Designing a nanobody against diadenosine hexaphosphate hydrolase

The target was diadenosine hexaphosphate hydrolase from Rhodobacterales: MTEGLMKTWTDLVQPLLRRPRQLQVAAICYRDAPLGRQVLLITSRGTGRWIVPKGWPIDGLNAVEAALQEAWEEAGVKARVERAEPAGHFDYDKRHDEGYETPVEAHVFKVCIDRLEDSYPEAGERDRQWFTPEEAANRVQEPGLQAILRQM

The starting nanobody, numbered sequentially along its chain, was: QVQLVESGGGLVQAGASLRLSCAASGSIFTLRNAAIGWYRQAPGKQRELVAAIVLYDGATNYADSVKGRFTISRDRAKNMVYLQMNSLKPEDTAVYYCNFGLERRGKLTESWGQGTQVTVSS

Predicted complex (target, then binder):
Amino acid sequence: MTEGLMKTWTDLVQPLLRRPRQLQVAAICYRDAPLGRQVLLITSRGTGRWIVPKGWPIDGLNAVEAALQEAWEEAGVKARVERAEPAGHFDYDKRHDEGYETPVEAHVFKVCIDRLEDSYPEAGERDRQWFTPEEAANRVQEPGLQAILRQM
Amino acid sequence: QVQLVESGGGLVQAGASLRLSCAASGSIFTLRNAAIGWYRQAPGKQRELVAAIVLYDGATNYADSVKGRFTISRDRAKNMVYLQMNSLKPEDTAVYYCNFGLERRGKLTESWGQGTQVTVSS
Repeated sequence: MTEGLMKTWTDLVQPLLRRPRQLQVAAICYRDAPLGRQVLLITSRGTGRWIVPKGWPIDGLNAVEAALQEAWEEAGVKARVERAEPAGHFDYDKRHDEGYETPVEAHVFKVCIDRLEDSYPEAGERDRQWFTPEEAANRVQEPGLQAILRQM
Repeated sequence: QVQLVESGGGLVQAGASLRLSCAASGSIFTLRNAAIGWYRQAPGKQRELVAAIVLYDGATNYADSVKGRFTISRDRAKNMVYLQMNSLKPEDTAVYYCNFGLERRGKLTESWGQGTQVTVSS
């Protein structure tokens, strides 16, 4: 029934659906304090919105190691790989300087931190702040990330 | 069973603009392998896709005959897709259909609107 219309779908739509999905890694860095668990958010450089540390895969590092490297560079987090656990994934649209967006799938790891350092690569370029899991979920924009945060 | 309702068609003079709207049912903008397309069918011709938008990320594509004149867009909050048609020509005269397509594991499932007539007079 739809085979005659598939030729036009094949020409204009399939190329868009079959674009490679860009993969990132992300870290939900947490600590357990006397009044309950807290998670760390940082501001994005461009828009200043609240996000978690995230970035591209790194040659020579596995996914957890790359996520912790991003947490160090962007937020000053020191944490041990053996304490990290997979926590799902979320999708978002990455806006490019040219104004178009591409789909990104971010694979999330949660980790109890050892400490925060005050001197780190992106210190002064981003704000960082502790929130309860529910408050953090209310601050981020991505529905998949909100769901992961509420499960912390 | 996505339901689609088109609006905005009519009779206009060459050079004019029209904006078509497609109201969709359900939460379709979270589906990753889905697109809405505007097809048109002129008398005696096959139905052709002229503009498409991927619902999840907003990527678009156009037939050569409409590039630079037509713009497809989405409004996720209103569950709407629009086709802005500028610099209309008599050859744009057709019935315009909104189509929702979902492709899973190589299988395309489609839903169609009833169509709206666009007539461009000289």

All structures and binding outcomes here are computer predictions, not measurements.

The first candidate changed R to H at position 32, in the binder's CDR1. The arginine had formed salt bridges with the target's D91 and E105, while lying near the like charge of R21. Following this mutation, the target was predicted to be bound about as well as by the starting design, which remained the incumbent, or best design so far. The pose shifted, and the histidine found no stable partner. The salt bridges may have been worth little, perhaps because repulsion from R21 offset them.

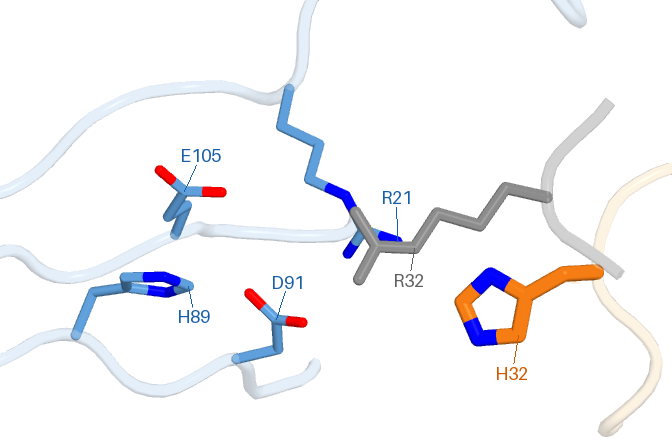
R to H at position 32 near the target's R21, D91 and E105, with the old side chain gray, the new one orange and target residues blue. Dashes in these pictures mark polar contacts in a single prediction; the discussion ignores those that don't recur across predictions.

The next candidate changed E to I at position 110, in CDR3, where the glutamate only grazed the target's L5. Here the mutation lowered predicted binding and was dropped. The complex could not be modelled with confidence, and so faint an original contact does not explain why.

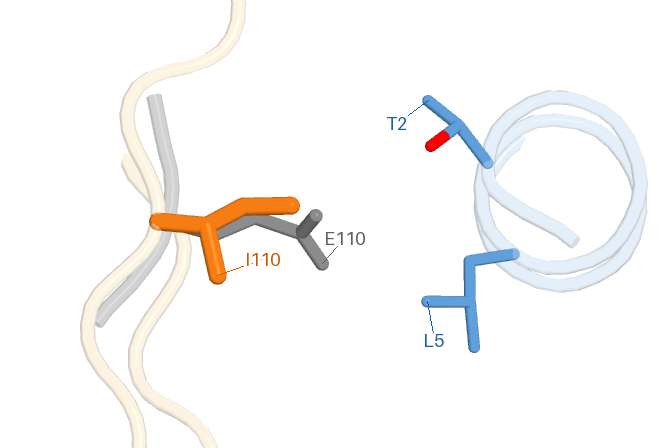
E to I at position 110, beside the target's T2 and L5.

Two CDR1 mutations came together: R to F at position 32 and N to W at position 33. The arginine had its salt bridges to the target's D91 and E105, and the asparagine only brushed L17. Predicted binding was far better than the incumbent's, and both mutations were carried forward. In a shifted pose, F32 nestled against the target's L23, V25, P57, N62 and A63, and its backbone hydrogen-bonded to R21. W33 lay against the target's L17, P57, I58 and D59. The binder's T30 gained a backbone-to-backbone hydrogen bond with the target's A63, and its Y56 settled against L23 and A63. Aromatic rings probably suited this largely nonpolar surface, though their separate contributions could not be told apart here.

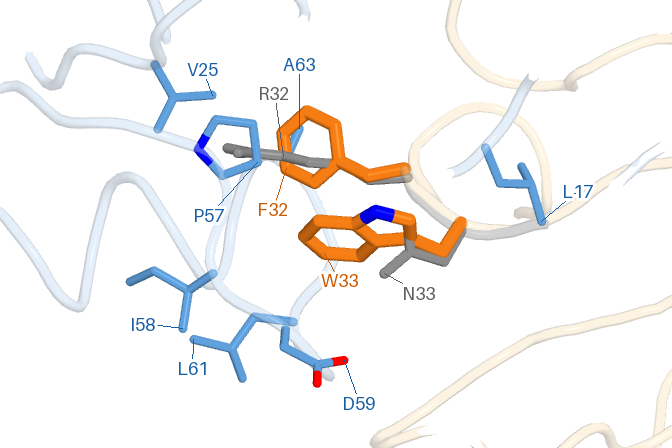
R to F at position 32 and N to W at position 33 near the target's L17, V25, P57 and A63, with the old binder laid onto the new pose.

Next came E to G at position 103, in CDR3. The glutamate had hydrogen-bonded to the target's W9 and Q14, rested against L17 and formed a salt bridge with R18. The mutation was classed as strongly affinity-reducing in the prediction. Glycine kept only a trace of contact with W9, and small gains elsewhere did not compensate. Removing the carboxylate likely cost a well-matched polar network, and glycine may also have loosened the loop.

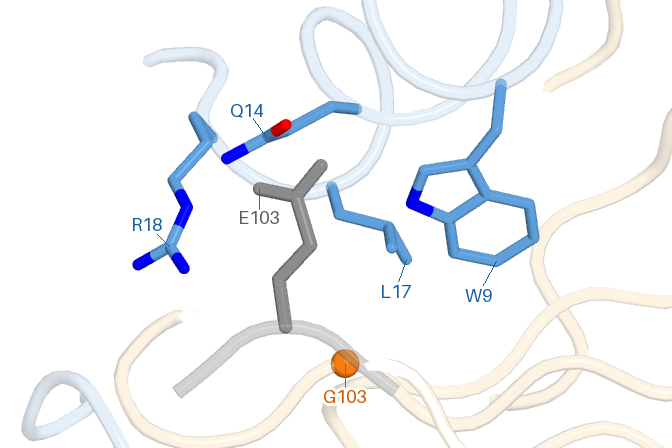
E to G at position 103, with the target's W9, Q14, L17 and R18.

Another candidate combined Y to N at position 56, in CDR2, with R to K at position 104, in CDR3. The tyrosine had touched the target's L23, A63 and H107, hydrogen-bonding to the histidine, and the arginine had leaned on G60. With these mutations, the modelled association seemed to deteriorate sharply. The pose shifted, neither new residue held a stable contact, and the backbone hydrogen bonds of the binder's T30 and F32 disappeared. Losing the ring was a plausible cause, but the lysine could have shared the blame.

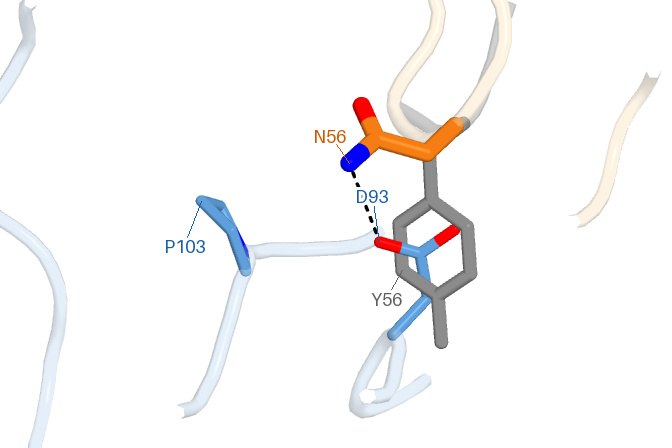
Y to N at position 56 near the target's D93 and P103, with the old binder laid onto the new pose.

W to D at position 33 was then paired with Y to K at position 56. The tryptophan had covered the target's L17 and P57 to D59, and the tyrosine L23, A63 and H107. Following these mutations, the target was expected to be bound far worse than by the incumbent. D33 scarcely reached the target's L17, K56 had no lasting partner, and the binder's T30 and F32 again lost their backbone bonds. Charged groups are costly to bury and probably made poor substitutes for rings, though neither mutation was tested alone.

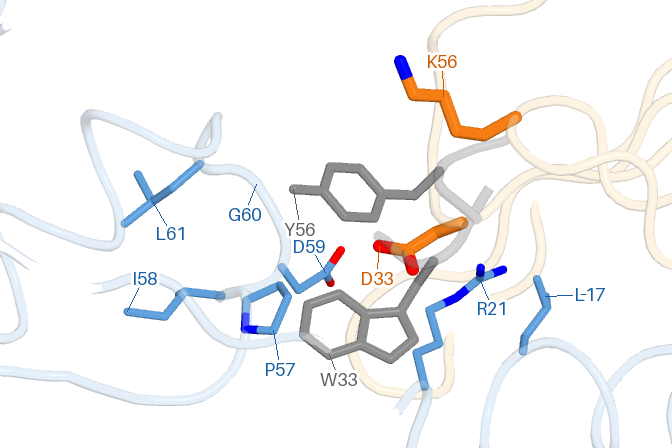
W to D at position 33 and Y to K at position 56, with the target's L17, R21 and P57 to L61.

A single mutation followed, Y to W at position 56, replacing the ring that touched the target's L23 and A63 and hydrogen-bonded to H107. Here the change lowered predicted binding. Tryptophan reached the same residues but made no hydrogen bond to H107, and the binder's F32 lost its backbone bond to the target's R21. Aromatic character alone was evidently not enough; the site probably favored tyrosine's size and hydroxyl group.

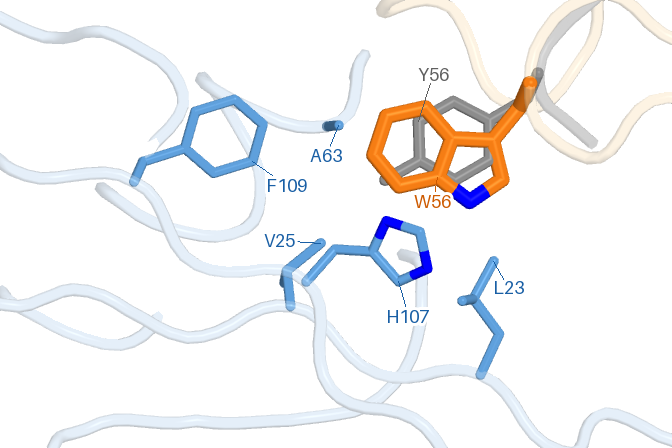
Y to W at position 56, among the target's L23, V25, A63, H107 and F109.

The next candidate changed A to M at position 52, in CDR2, where the alanine hardly reached the target's V13. Predicted binding was better than the incumbent's, and M52 was kept. Methionine fitted against the target's V13 and L16, and its long, flexible side chain probably filled spare room beside this nonpolar helical surface. The gain came even though the binder's N61 gave up its close contacts with the target's L12 and L16, including a hydrogen bond.

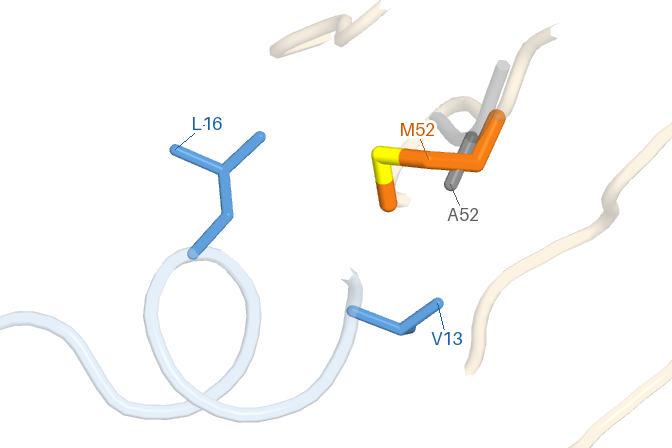
A to M at position 52, beside the target's V13 and L16.

W to N at position 33 was tried with E to L at position 103. The tryptophan now touched the target's R18 as well as L17 and P57 to D59, while the glutamate bonded to W9, Q14 and R18. The pair was predicted to be strongly affinity-reducing. No reliable complex emerged. Losing either the broad ring or the charged network could have been responsible.

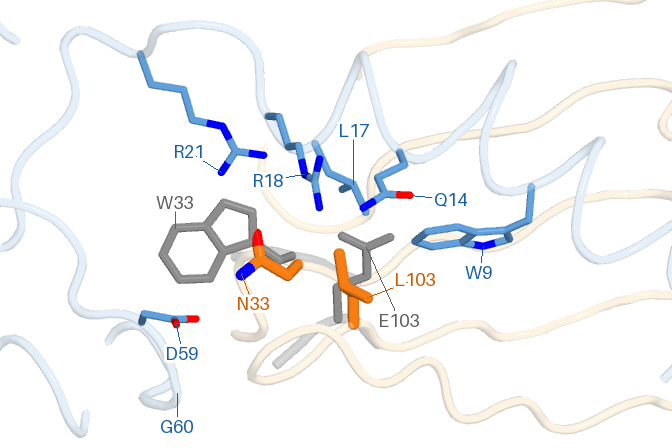
W to N at position 33 and E to L at position 103, with the target's W9, Q14, L17, R18 and D59.

Another pair was Y to S at position 56 and R to D at position 104, replacing residues that met the target's L23, A63 and H107, and its G60, respectively. With these mutations, the computed association seemed to deteriorate greatly, and the binder could not be placed with confidence. Serine was probably too short to stand in for tyrosine, and aspartate may have been unwelcome near the target's acidic D59, but the effects were not separable.

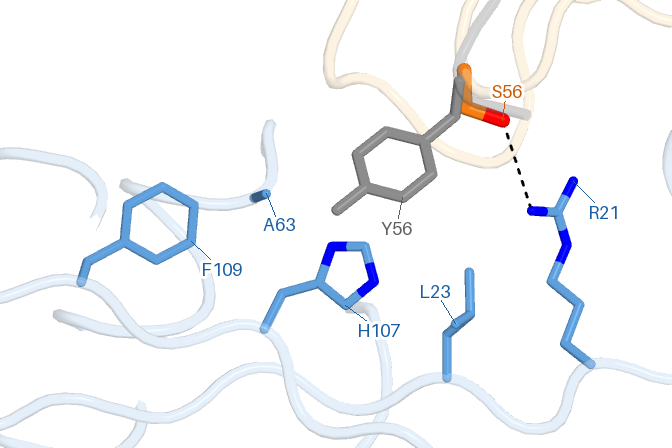
Y to S at position 56, with the target's R21, L23, A63, H107 and F109.

Then came N to S at position 61, in CDR2, where the asparagine by now only skimmed the target's L12 and L16. Following this mutation, the target was predicted to be bound far worse than by the incumbent. Serine kept a faint touch on L16. Farther away, the binder's F32 and R105 lost backbone hydrogen bonds to the target's R21 and D59, while its W33 and R104 gained polar contacts. The local contacts did not explain so large a loss; the asparagine may have helped position the loops.

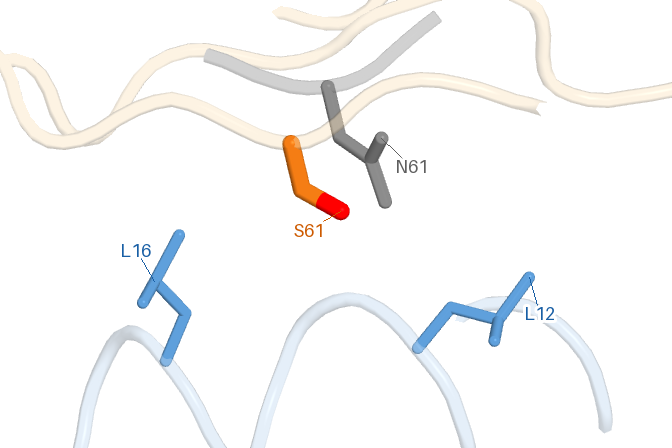
N to S at position 61, beside the target's L12 and L16.

The next mutation was T to N at position 30, in CDR1. The threonine had rested against the target's N62 and shared a backbone-to-backbone hydrogen bond with A63. Here the mutation raised predicted binding, and N30 joined the incumbent. Asparagine made the same contacts, so they offered no explanation for the gain.

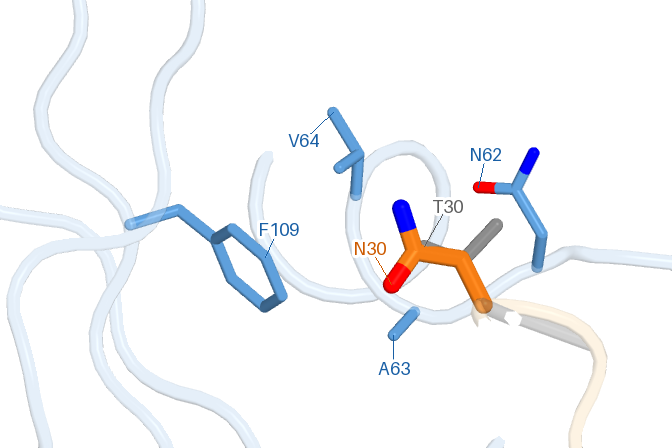
T to N at position 30, with the target's N62, A63, V64 and F109.

One candidate joined N to L at position 30 with E to D at position 103. The asparagine had met the target's N62 and A63, and the glutamate W9, Q14, L17 and R18. Predicted binding was on par with that of the incumbent, which stayed in place. L30 kept the backbone bond and extended to the target's V64 and F109. The shorter D103 lost the target's W9 and L17 but retained the hydrogen bond to Q14 and the salt bridge with R18. Keeping the negative charge may have preserved what mattered most, although a gain at one position could have masked a loss at the other.

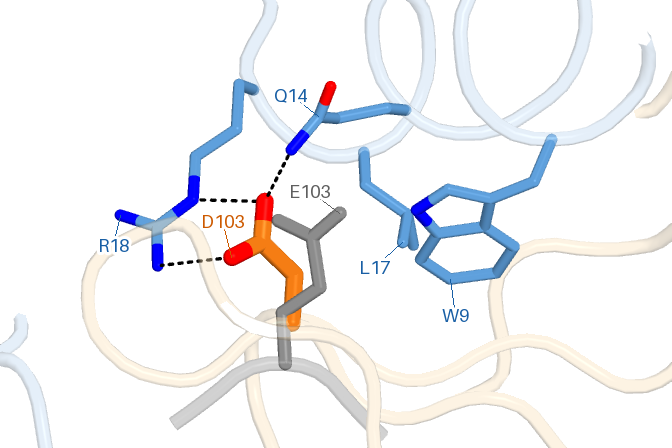
E to D at position 103, with the target's W9, Q14, L17 and R18.

E to L at position 103 was next tested alone, again replacing the partner of the target's W9, Q14 and R18. It was classed as strongly affinity-reducing in the prediction. Leucine lay against R18 but could form neither side-chain hydrogen bonds nor a salt bridge. Together with the glycine and aspartate results, this suggested that the site needed a carboxylate more than it needed bulk.

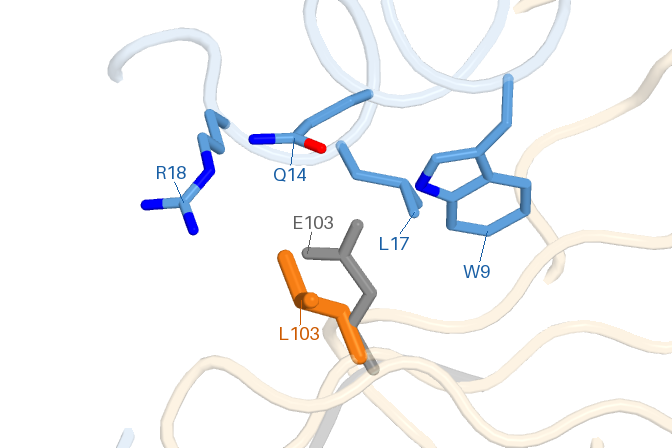
E to L at position 103, with the target's W9, Q14, L17 and R18.

Y to P at position 56 came with G to D at position 101, in CDR3. The tyrosine had engaged the target's L23, A63 and H107, while the glycine lay just within reach of W9. With these mutations, the predicted association seemed to deteriorate severely, and no trustworthy pose was found. Proline removed the aromatic ring and restricted the backbone, while aspartate added charge where there had been no side chain. Either might have been enough.

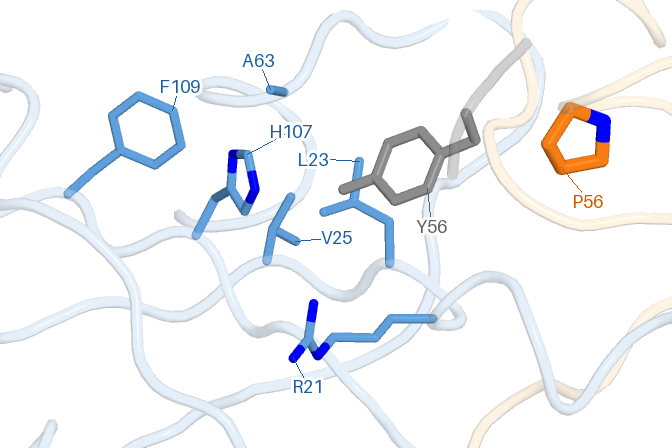
Y to P at position 56, with the target's R21, L23, V25, A63, H107 and F109.

Another candidate changed A to I at position 35, in CDR1, where the alanine lightly touched the target's W9, V13 and L17. Following this mutation, the target was expected to be bound about as well as by the incumbent, so the alanine stayed. Isoleucine pressed more fully against those residues, but the binder's A59, E103 and L108 lost contacts with the target's L16, L17 and M6, respectively. The added bulk seemingly redistributed contact without a net benefit.

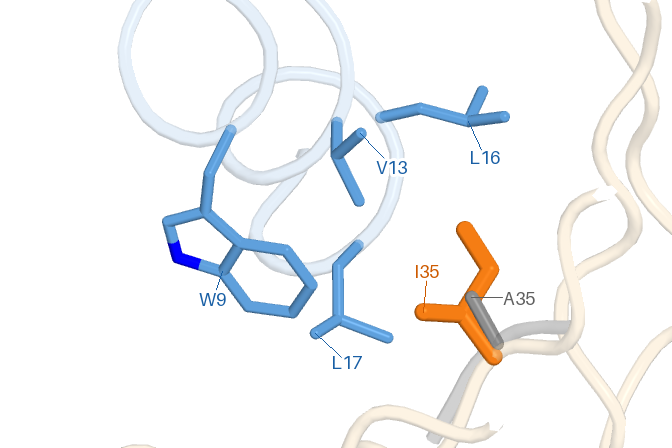
A to I at position 35, with the target's W9, V13, L16 and L17.

Next was R to L at position 104, where the arginine leaned on the target's G60. Here the mutation greatly lowered predicted binding. Leucine still touched G60, but the neighboring binder residue E103 lost its close fit against the target's W9 and L17. Arginine may have helped hold CDR3 in place, or complemented the target's nearby D59. Charge was not established as the reason, since lysine had also fared badly, albeit alongside another mutation.

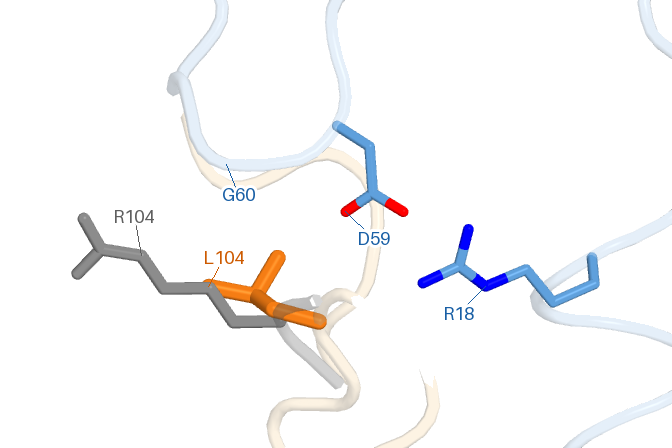
R to L at position 104, near the target's R18, D59 and G60.

F to R at position 32 restored the starting residue. The phenylalanine had sat among the target's L23, V25, P57, N62 and A63, with its backbone bonded to R21. Predicted binding was far worse than the incumbent's, and the complex could no longer be modelled confidently. A positive charge probably fitted poorly in a nonpolar pocket beside the target's R21. This reversal indicated that F32 mattered in its own right, with W33 still present.

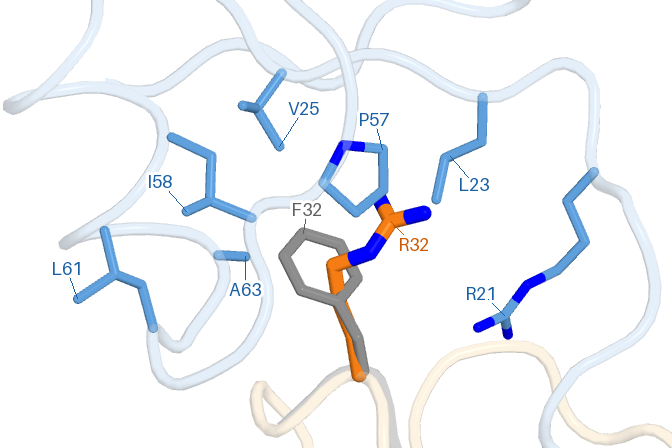
F to R at position 32 near the target's R21, L23, V25, P57 and A63, with the variant laid onto the earlier design's pose.

The best design overall carried T to N at position 30, R to F at position 32, N to W at position 33 and A to M at position 52. It was predicted to bind far better than the starting design, with a confidently modelled interface. Its sequence was: QVQLVESGGGLVQAGASLRLSCAASGSIFNLFWAAIGWYRQAPGKQRELVAMIVLYDGATNYADSVKGRFTISRDRAKNMVYLQMNSLKPEDTAVYYCNFGLERRGKLTESWGQGTQVTVSS

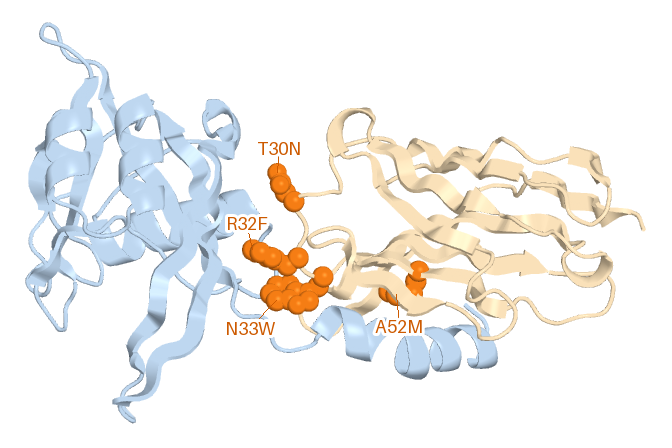
The final complex, with the target pale blue, the binder pale orange and the side chains that differ from the start as orange spheres.

For this target, the predictions favored aromatic and nonpolar contacts supported by well-placed polar ones. They favored phenylalanine at binder position 32, against the target's L23, V25 and P57, and tyrosine at 56, reaching H107. Tryptophan at 33, spanning the target's L17 and P57 to D59, belonged to the best design but was never tested alone. Methionine at 52 suited the target's V13 and L16, and an acidic side chain at 103 suited its Q14 and R18. Asparagine at 30 and 61 and arginine at 104 were also preferred, for less clear reasons.

The predictions argued against arginine at 32, tryptophan at 56, glycine or leucine at 103, serine at 61, leucine at 104 and, in the starting design, isoleucine at 110. Candidates that gave up a ring at 33 or 56 all fared badly, though each carried a second mutation. Extra bulk at 35 brought no predicted gain, so added contact was not by itself a sign of a better design.